Sequential substitutions in an antibody Fv against an N-acetyltransferase family protein from Bacillaceae

The target is an N-acetyltransferase family protein from Bacillaceae, possibly only one domain of it. Enzymes of this family typically transfer an acetyl group from acetyl-CoA to an amine. The binder is an antibody Fv, a heavy and a light variable domain. Residues are numbered sequentially along each chain shown, not by an antibody scheme.

Target sequence: MSVYVSQKSNGKGIGSTLLQHLIEVSEKNGYWMLQGGIFPENTRSLLLHKKCGFREVGRRERIGKMDGVWRDTILVERRSSKVGIT
Starting design: VH: QVQLKESGPGLVAPSQSLSITCTVSGFLLTSSIVNWIRQPPGKGLEWLGMIFPLGGTLYNSALKSRLSITKDNSKSQVFLKMNSLQTDDTARYYCARIDVSTRTGDALDYWGQGTLVTVSA VL: DIQMTQTTSSLSASLGDRVTISCRASHDIFDDLNWYQQKPDGTLKLLIYYADNLHSGVPSRFSGSGSGTDYSLTISNLEQEDVATYFCQQNLDVTRTFGGGTKLEIK

Backbone model:
């Protein structure tokens, strides 16, 4: 069971505290996986997710078109150590 | 009206435990993150830890072994416990909130007045 | 662990002055920087969040600026009520850290 979360490149997305709160809520609701797509230039969000236990899975090339430009995203994910163990 | 107020013992002997209560009003503990911060006399601010709406906690790693943060949502109270007090734990202790629904990010948007705790024999 | 430095610990100015208080982070904090005001009685209030956003109810003579590792709080047209100690604080790390504070006095 997983939940997909999308992050924008504007630099004012989710903070570290709210991301930790999302993790807490997701585990309480039985989700064992959180995934997100982060624009490569959003270095703040990439660092923030890494500090909260997400790992970079890979870069998805030109996966969507926004404002006339094809955009890459970095796929990040966090596997819960508490939910979905057996 | 959002308010936080700390209540503590004032004076505590070394090696004993500190217990401080933060009583909140004007918001729910189920929708806010409450932080504890201290300030030794004449010094700066030191973050101690926080408690999340669902009861999870994070602590300052340097102090983690001595700290416990708990709460009672129905009484609108958050509790700080610190074990093995020493004289350098003398400080003004504050509680402050982060509102999970606000656009102020992770900022501590409202603070209690703080309560002075002196650790002295 | 991100260290926050306010090299000026104490600052004296006249009413009506424009005052700038500096804050430096040991690492890029991507504008994840707040400013707090501590009055002489010890009470604390949020002034600025995300480097340059004014908190509700804060006078417009306060402003924040900066990026990367270097940030500033500016008070234009200094008033007597602005006598306080000003702290910067970063939120990029889960462990919050504060600058050492800058005490502002009138004359």
């Amino acid at each position: 069971m997983s939940v997909y979360v999308s992050q924008k490149s504007n630099g004012k997305g989710i903070g570290s505290t709210l991301l930790q709160h999302l993790i807490e809520v997701s585990e309480k609701n039985g989700y064992w996986m959180l995934q997100g797509g982060i624009f490569p230039e959003n270095t703040r969000s990439l660092l923030l997710h890494k500090k909260c236990g997400f790992r970079e899975v890979g870069r998805r090339e030109r996966i969507g078109k926004m404002d006339g430009v094809w955009r890459d995203t970095i796929l990040v994910e966090r596997r819960s150590s508490k939910v979905g163990i057996t | 009206q959002v308010q936080l107020k700390e209540s503590g013992p004032g004076l505590v002997a070394p090696s004993q435990s500190l217990s401080i209560t933060c009583t909140v009003s004007g918001f729910l503990l189920t929708s806010s993150i409450v932080n504890w911060i201290r300030q030794p006399p004449g010094k700066g601010l030191e973050w101690l830890g926080m408690i999340f709406p669902l009861g999870g906690t994070l602590y300052n790693s340097a102090l983690k072994s001595r700290l416990s943060i708990t709460k009672d949502n129905s009484k609108s109270q958050v509790f700080l416990k610190m074990n093995s007090l020493q004289t350098d734990d003398t400080a003004r202790y504050y509680c402050a909130r982060i509102d999970v629904s606000t656009r102020t990010g992770d900022a501590l948007d409202y603070w209690g007045q703080g309560t002075l705790v002196t650790v002295s024999a | 662990d991100i260290q926050m430095t306010q090299t000026t610990s104490s600052l004296s100015a006249s009413l009506g002055d424009r005052v700038t208080i500096s804050c430096r982070a040991s690492h890029d904090i991507f504008d994840d920087l707040n400013w707090y005001q501590q009055k002489p009685d010890g009470t604390l209030k949020l002034l600025i969040y995300y480097a340059d956003n004014l908190h509700s109810g804060v006078p417009s003579r306060f402003s924040g600026s900066g990026s990367g590792t270097d940030y500033s709080l500016t008070i234009s047209n200094l008033e007597q009520e602005d006598v306080a100690t000003y702290f910067c604080q970063q939120n990029l790390d889960v462990t919050r850290t504060f600058g050492g504070g800058t005490k502002l006095e009138i004359k």

The site is mostly helical. It includes S16, T17, L18, Q20, H21, E24, V25 and K28, together with T43, R44, L47, L48, K51 and C52; K12 and G15 lie in loops. It therefore mixes small polar residues, a few apolar ones, an acid (E24) and several bases. In the starting model the heavy chain covers T17 through K28, while the light chain reaches R44, L47 and K51.

All structures and effects described here are computed from predicted complexes and judged at the binding interface; none is measured, and whether any design really binds is unknown. Each step is compared with the parent, the best design so far, and a substitution is carried forward only if it improves on that parent.

Step 1. Light L92→Q, in CDR-L3, underperforms the parent in silico, so the parent stays. L92 packs against target L47. Q92 makes only loose contact with L47 and its neighbours, and heavy I33 also loses its packing on T17. A new salt bridge between light D52 and K12 does not make up the difference. A likely reason is that a polar amide suits apolar L47 less well than leucine does.

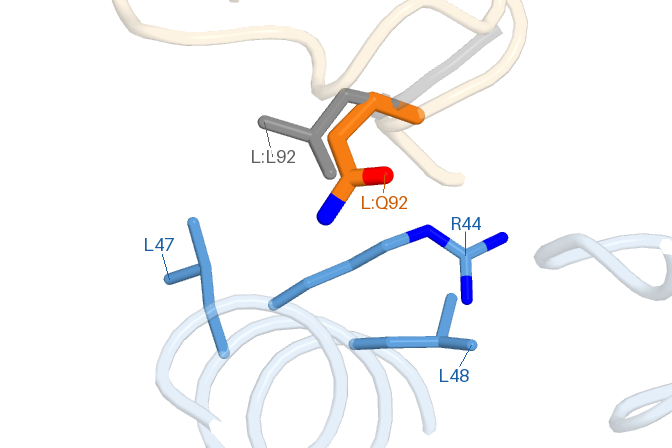
Light L92→Q beside target R44, L47 and L48, with the old side chain gray, the new one orange and the target blue. The close-ups each come from a single predicted structure, whose polar contacts are dashed; the text goes by what most predictions agree on, which may be fewer bonds.

Step 2. Light N53→I, in CDR-L2, leaves the prediction essentially level, and the parent is kept. N53 only grazes target K12, and I53 has no lasting contact with the target at all. With so little interaction to lose, a near-zero effect is unsurprising.

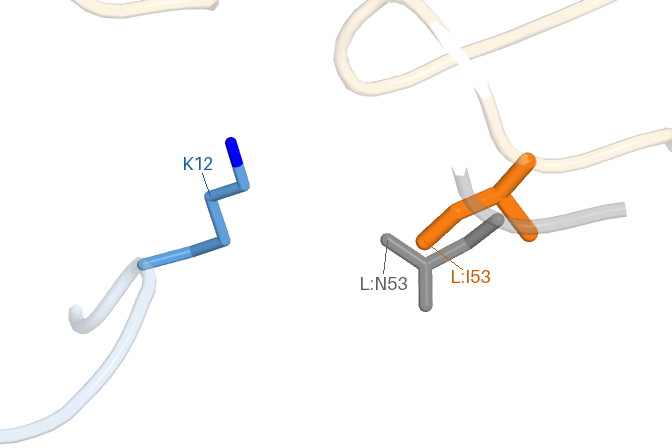
Light N53→I, with target K12.

Step 3. Heavy G56→T, in CDR-H2, outperforms the parent in silico and becomes the new parent. G56 offers target E24 a hydrogen bond from its backbone. T56 keeps that bond and adds a side-chain hydrogen bond and packing against the same residue. Glycine has no side chain to contribute, so the gain plausibly comes from threonine's hydroxyl and methyl groups meeting E24.

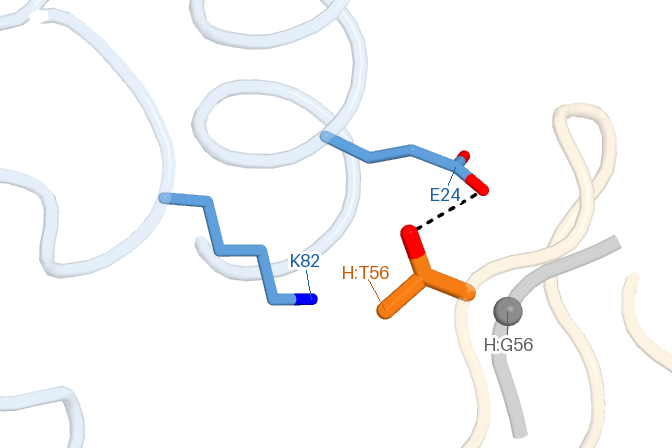
Heavy G56→T, with target E24 and K82.

Step 4. Heavy I33→Y, in CDR-H1, is less likely to bind than the parent, by the model, and is dropped. I33 packs on target T17. Y33 still does, and adds packing and a hydrogen bond to H21. Around it, however, heavy F52 and I98 lose their packing on T17, and L54 loses its backbone hydrogen bond to E24; only heavy V100 gains, on T17. The larger, more polar tyrosine may cost more in its surroundings than it earns directly.

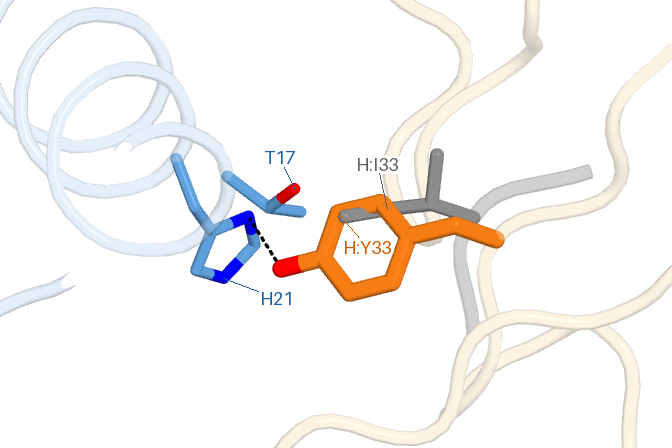
Heavy I33→Y, with target T17 and H21.

Step 5. Heavy D106→G + light F30→D changes CDR-H3 and CDR-L1 together. The predicted effect is negative, and the parent stands. D106 hydrogen-bonds with its side chain to S16 and T17 of the target, including their backbones, and packs on G15 and T17; G106 has only a faint contact with T17. On the light chain, F30 packs on R44, and D30 adds a salt bridge to it, but neighbouring D32 loses its own. Heavy I33 and F52 also let go of T17, while light L92 gains a backbone hydrogen bond to S16 and packing on L48. Removing the aspartate's polar contacts may contribute, but the pair cannot be separated here.

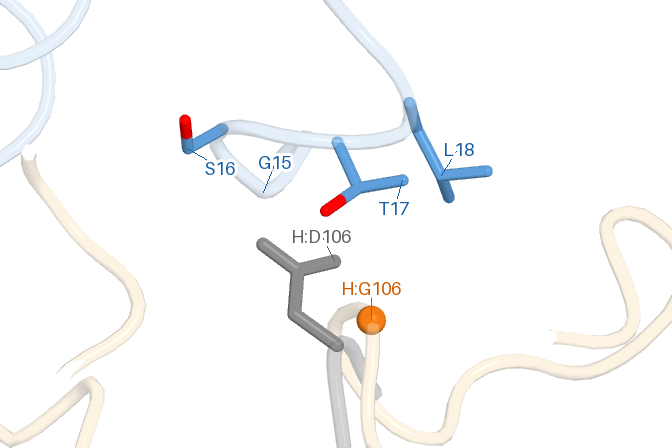
Heavy D106→G, with target G15, S16, T17 and L18.

Step 6. Heavy T104→S, in CDR-H3, is neutral in silico, and the parent is unchanged. Neither T104 nor S104 has a steady contact with the target. Nearby D106 loses one hydrogen bond to S16, without visible consequence for the ranking. Both residues are small and carry a hydroxyl, which fits the lack of effect.

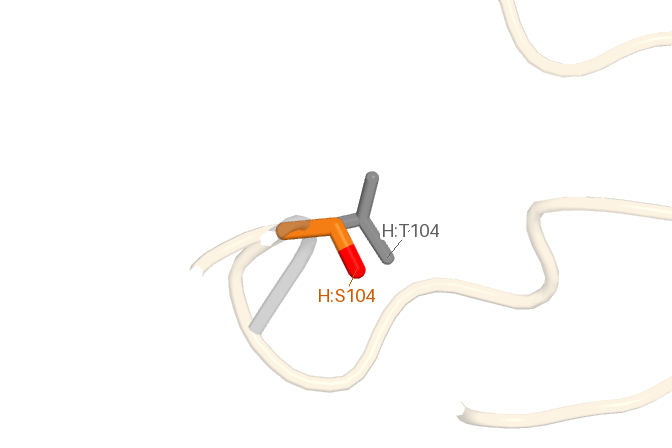
Heavy T104→S, with no target residue close enough to be drawn.

Step 7. Heavy V100→I + light V94→L enlarges two apolar side chains, in CDR-H3 and CDR-L3. The pair is more likely to bind than the parent, by the model, and becomes the new parent. V100 and I100 both pack on target H21. V94 packs on Q20, whereas L94 reaches S16, T17 and Q20. Some heavy-chain packing disappears: F52 on E24, L58 on Q20 and I98 on T17. The broader apolar contact of L94 is a plausible source of the gain, though the two substitutions are not tested apart.

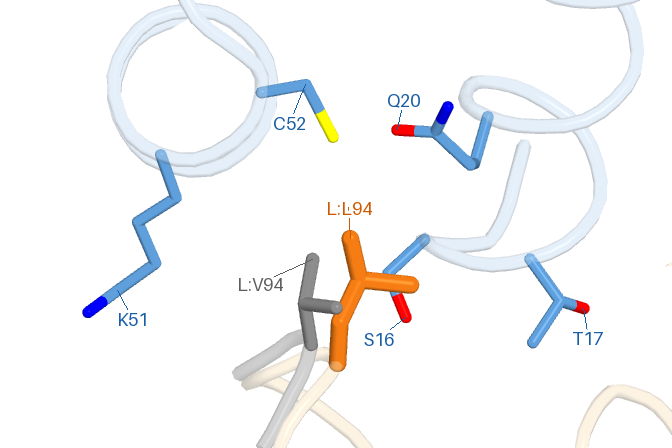
Light V94→L, with target S16, T17, Q20, K51 and C52.

Step 8. Heavy S31→R, in CDR-H1, brings no clear change, and the parent remains. Neither S31 nor R31 contacts the target steadily, although light L92 regains packing on L47 in this model. A positive charge that meets no partner would be expected to add little.

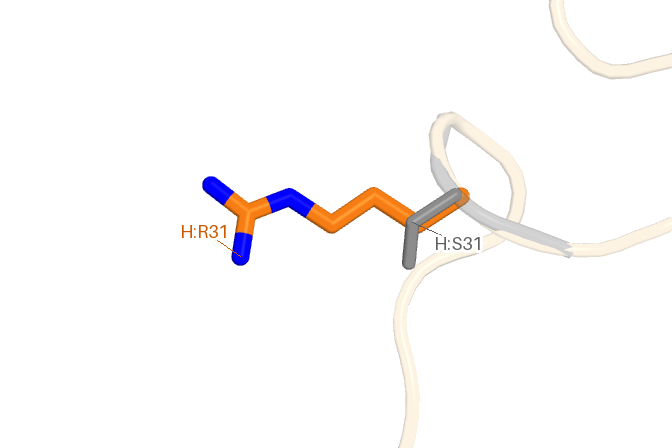
Heavy S31→R, with no target residue close enough to be drawn.

Step 9. For light N91→V, in CDR-L3, the predicted effect is positive, and the substitution is carried into a new parent. The listed contact is the same before and after: the residue's backbone hydrogen-bonds to target S16. That bond does not depend on the asparagine side chain, so valine can keep it. The contacts do not explain why valine ranks better.

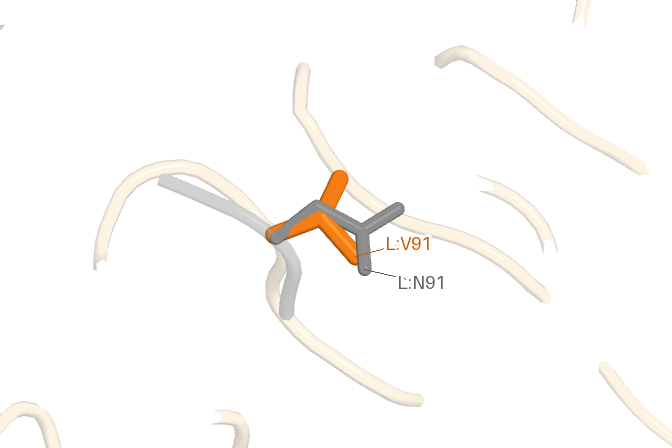
Light N91→V, with no target residue close enough to be drawn.

Step 10. Light F30→Y, in CDR-L1, performs on a par with the parent, which is retained. F30 and Y30 both pack on target T43 and R44. The aromatic ring is common to both, and the added hydroxyl finds no new partner.

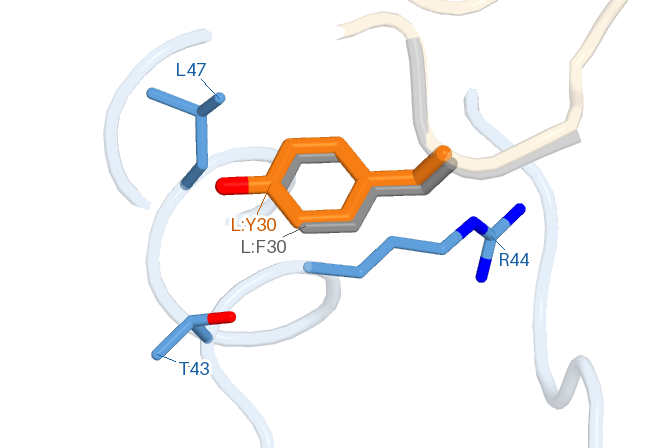
Light F30→Y, with target T43, R44 and L47.

Step 11. Heavy R103→P + light F30→Y, combining a CDR-H3 change with one in CDR-L1, also comes out about even, so the parent holds. Heavy residue 103 has no steady target contact as arginine or as proline. At light position 30, the packing on T43 and R44 is again preserved, consistent with the need being for an aromatic ring.

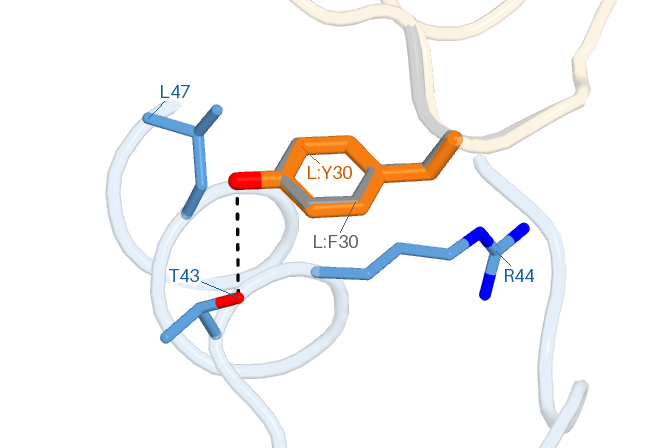
Light F30→Y in the paired design, with target T43, R44 and L47.

Step 12. Heavy D106→P, in CDR-H3, neither helps nor hurts appreciably in silico, and the parent is kept. D106 hydrogen-bonds to S16 and T17 and packs on T17; P106 retains only the packing. Heavy I33 and M50 lose contact with T17, and light F30 with T43. In exchange, light L92 gains a backbone hydrogen bond to S16, and light R96 a hydrogen bond to T17. These new polar contacts may offset the lost ones.

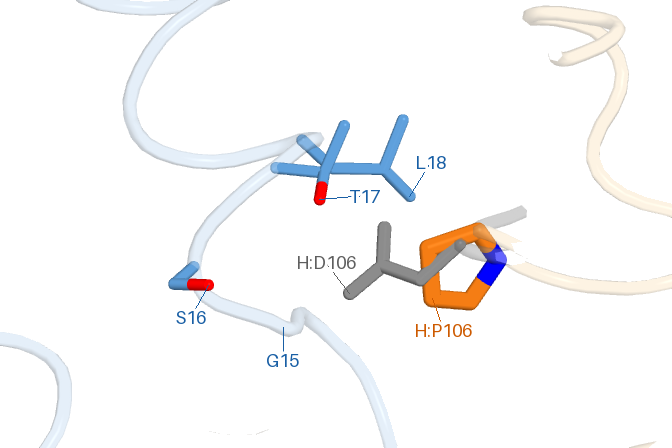
Heavy D106→P, with target G15, S16, T17 and L18.

Step 13. Light Y50→F, in CDR-L2, is predicted to bind about as well as the parent, which stays. Y50 and F50 both pack on target K12, and heavy I100 picks up packing on L18. Since the ring contact survives, the tyrosine hydroxyl appears dispensable here.

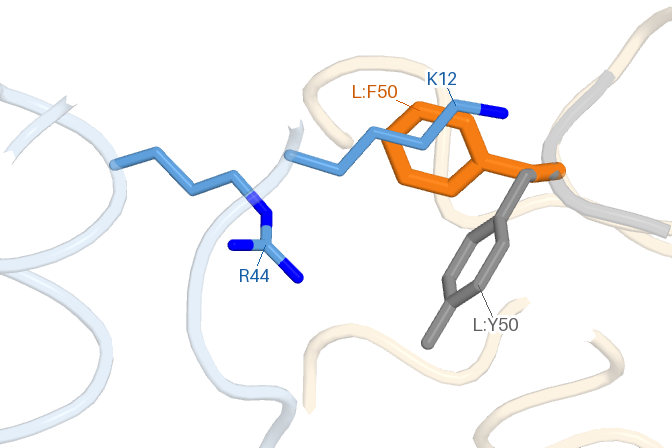
Light Y50→F, with target K12 and R44.

Step 14. Light D93→E, in CDR-L3, makes no meaningful difference by the model, and the parent is unchanged. Either acid packs on target K51 and forms a salt bridge with it, while heavy M50 loses its packing on T17. The negative charge opposite lysine is conserved, which fits the level result.

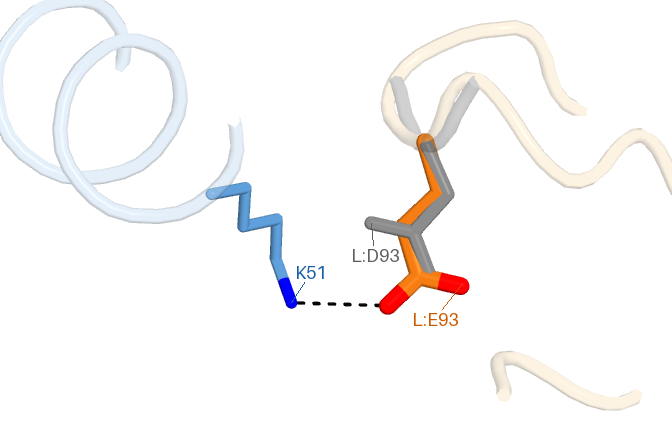
Light D93→E, with target K51.

Step 15. Light D93→I, at the same position, is likewise indistinguishable from the parent and is not carried forward. I93 still packs on K51 but has no charge with which to form the salt bridge. Heavy M50 loses T17, and D106 loses a hydrogen bond to the S16 backbone. Apolar packing along the lysine side chain may compensate for the missing charge pair.

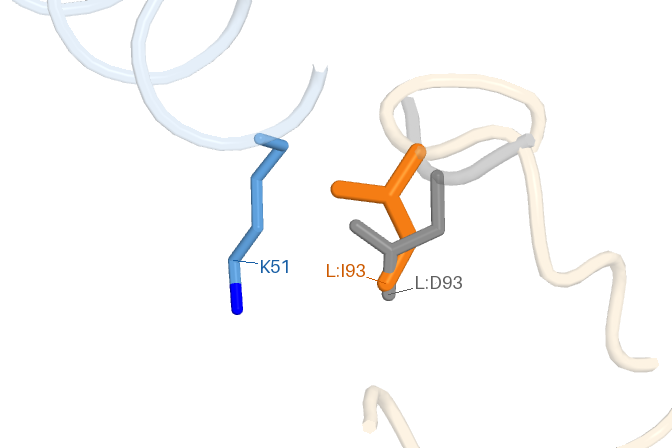
Light D93→I, with target K51.

The overall best is the parent set at Step 9, carrying heavy G56→T, heavy V100→I, light V94→L and light N91→V. It ranks far better than the starting design in silico, and its modelled interface is held with moderate confidence.

Final design: VH: QVQLKESGPGLVAPSQSLSITCTVSGFLLTSSIVNWIRQPPGKGLEWLGMIFPLGTTLYNSALKSRLSITKDNSKSQVFLKMNSLQTDDTARYYCARIDISTRTGDALDYWGQGTLVTVSA VL: DIQMTQTTSSLSASLGDRVTISCRASHDIFDDLNWYQQKPDGTLKLLIYYADNLHSGVPSRFSGSGSGTDYSLTISNLEQEDVATYFCQQVLDLTRTFGGGTKLEIK

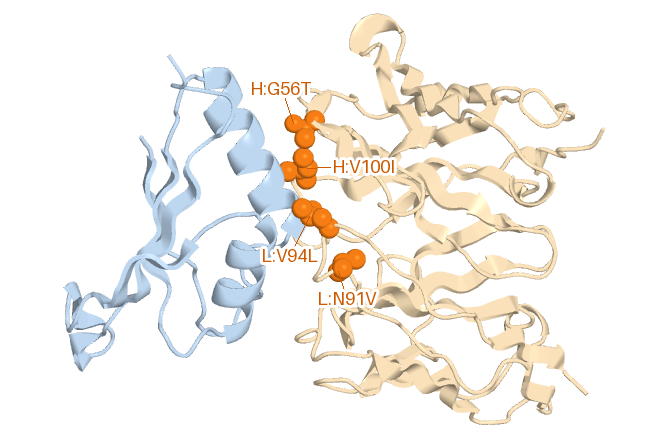
The whole final complex, with the target pale blue, the binder pale orange and the side chains that differ from the start as orange spheres.

On the heavy chain, the predictions favor an apolar, moderately sized residue at position 33, facing T17; tyrosine there ranks worse despite its extra hydrogen bond. Position 56 favors threonine over glycine next to E24, although the final model shows only its packing there. F52, P53 and L54 cover the helix from T17 to K28, and L54 and G55 also offer backbone hydrogen bonds to E24. Isoleucine at 100 packs on H21, but its benefit is known only together with leucine at light 94.

On the light chain, position 92 should stay apolar, since glutamine is predicted to weaken the interface. Leucine at 94 spans S16, T17 and Q20, and valine at 91 is preferred for reasons the contacts leave open. An aromatic ring suits position 30, over T43 and R44, and position 50, over K12, with or without a hydroxyl. At 93, packing on K51 seems sufficient: an acid adds a salt bridge, yet isoleucine ranks level.

Heavy D106 makes many polar contacts with S16 and T17, but proline is tolerated there, so these bonds are not clearly essential. Glycine at 106 combined with aspartate at light 30 is best avoided, though which of the two does the harm is unresolved. Changes at heavy 31 and 104, which lack steady target contact, offer little predicted return.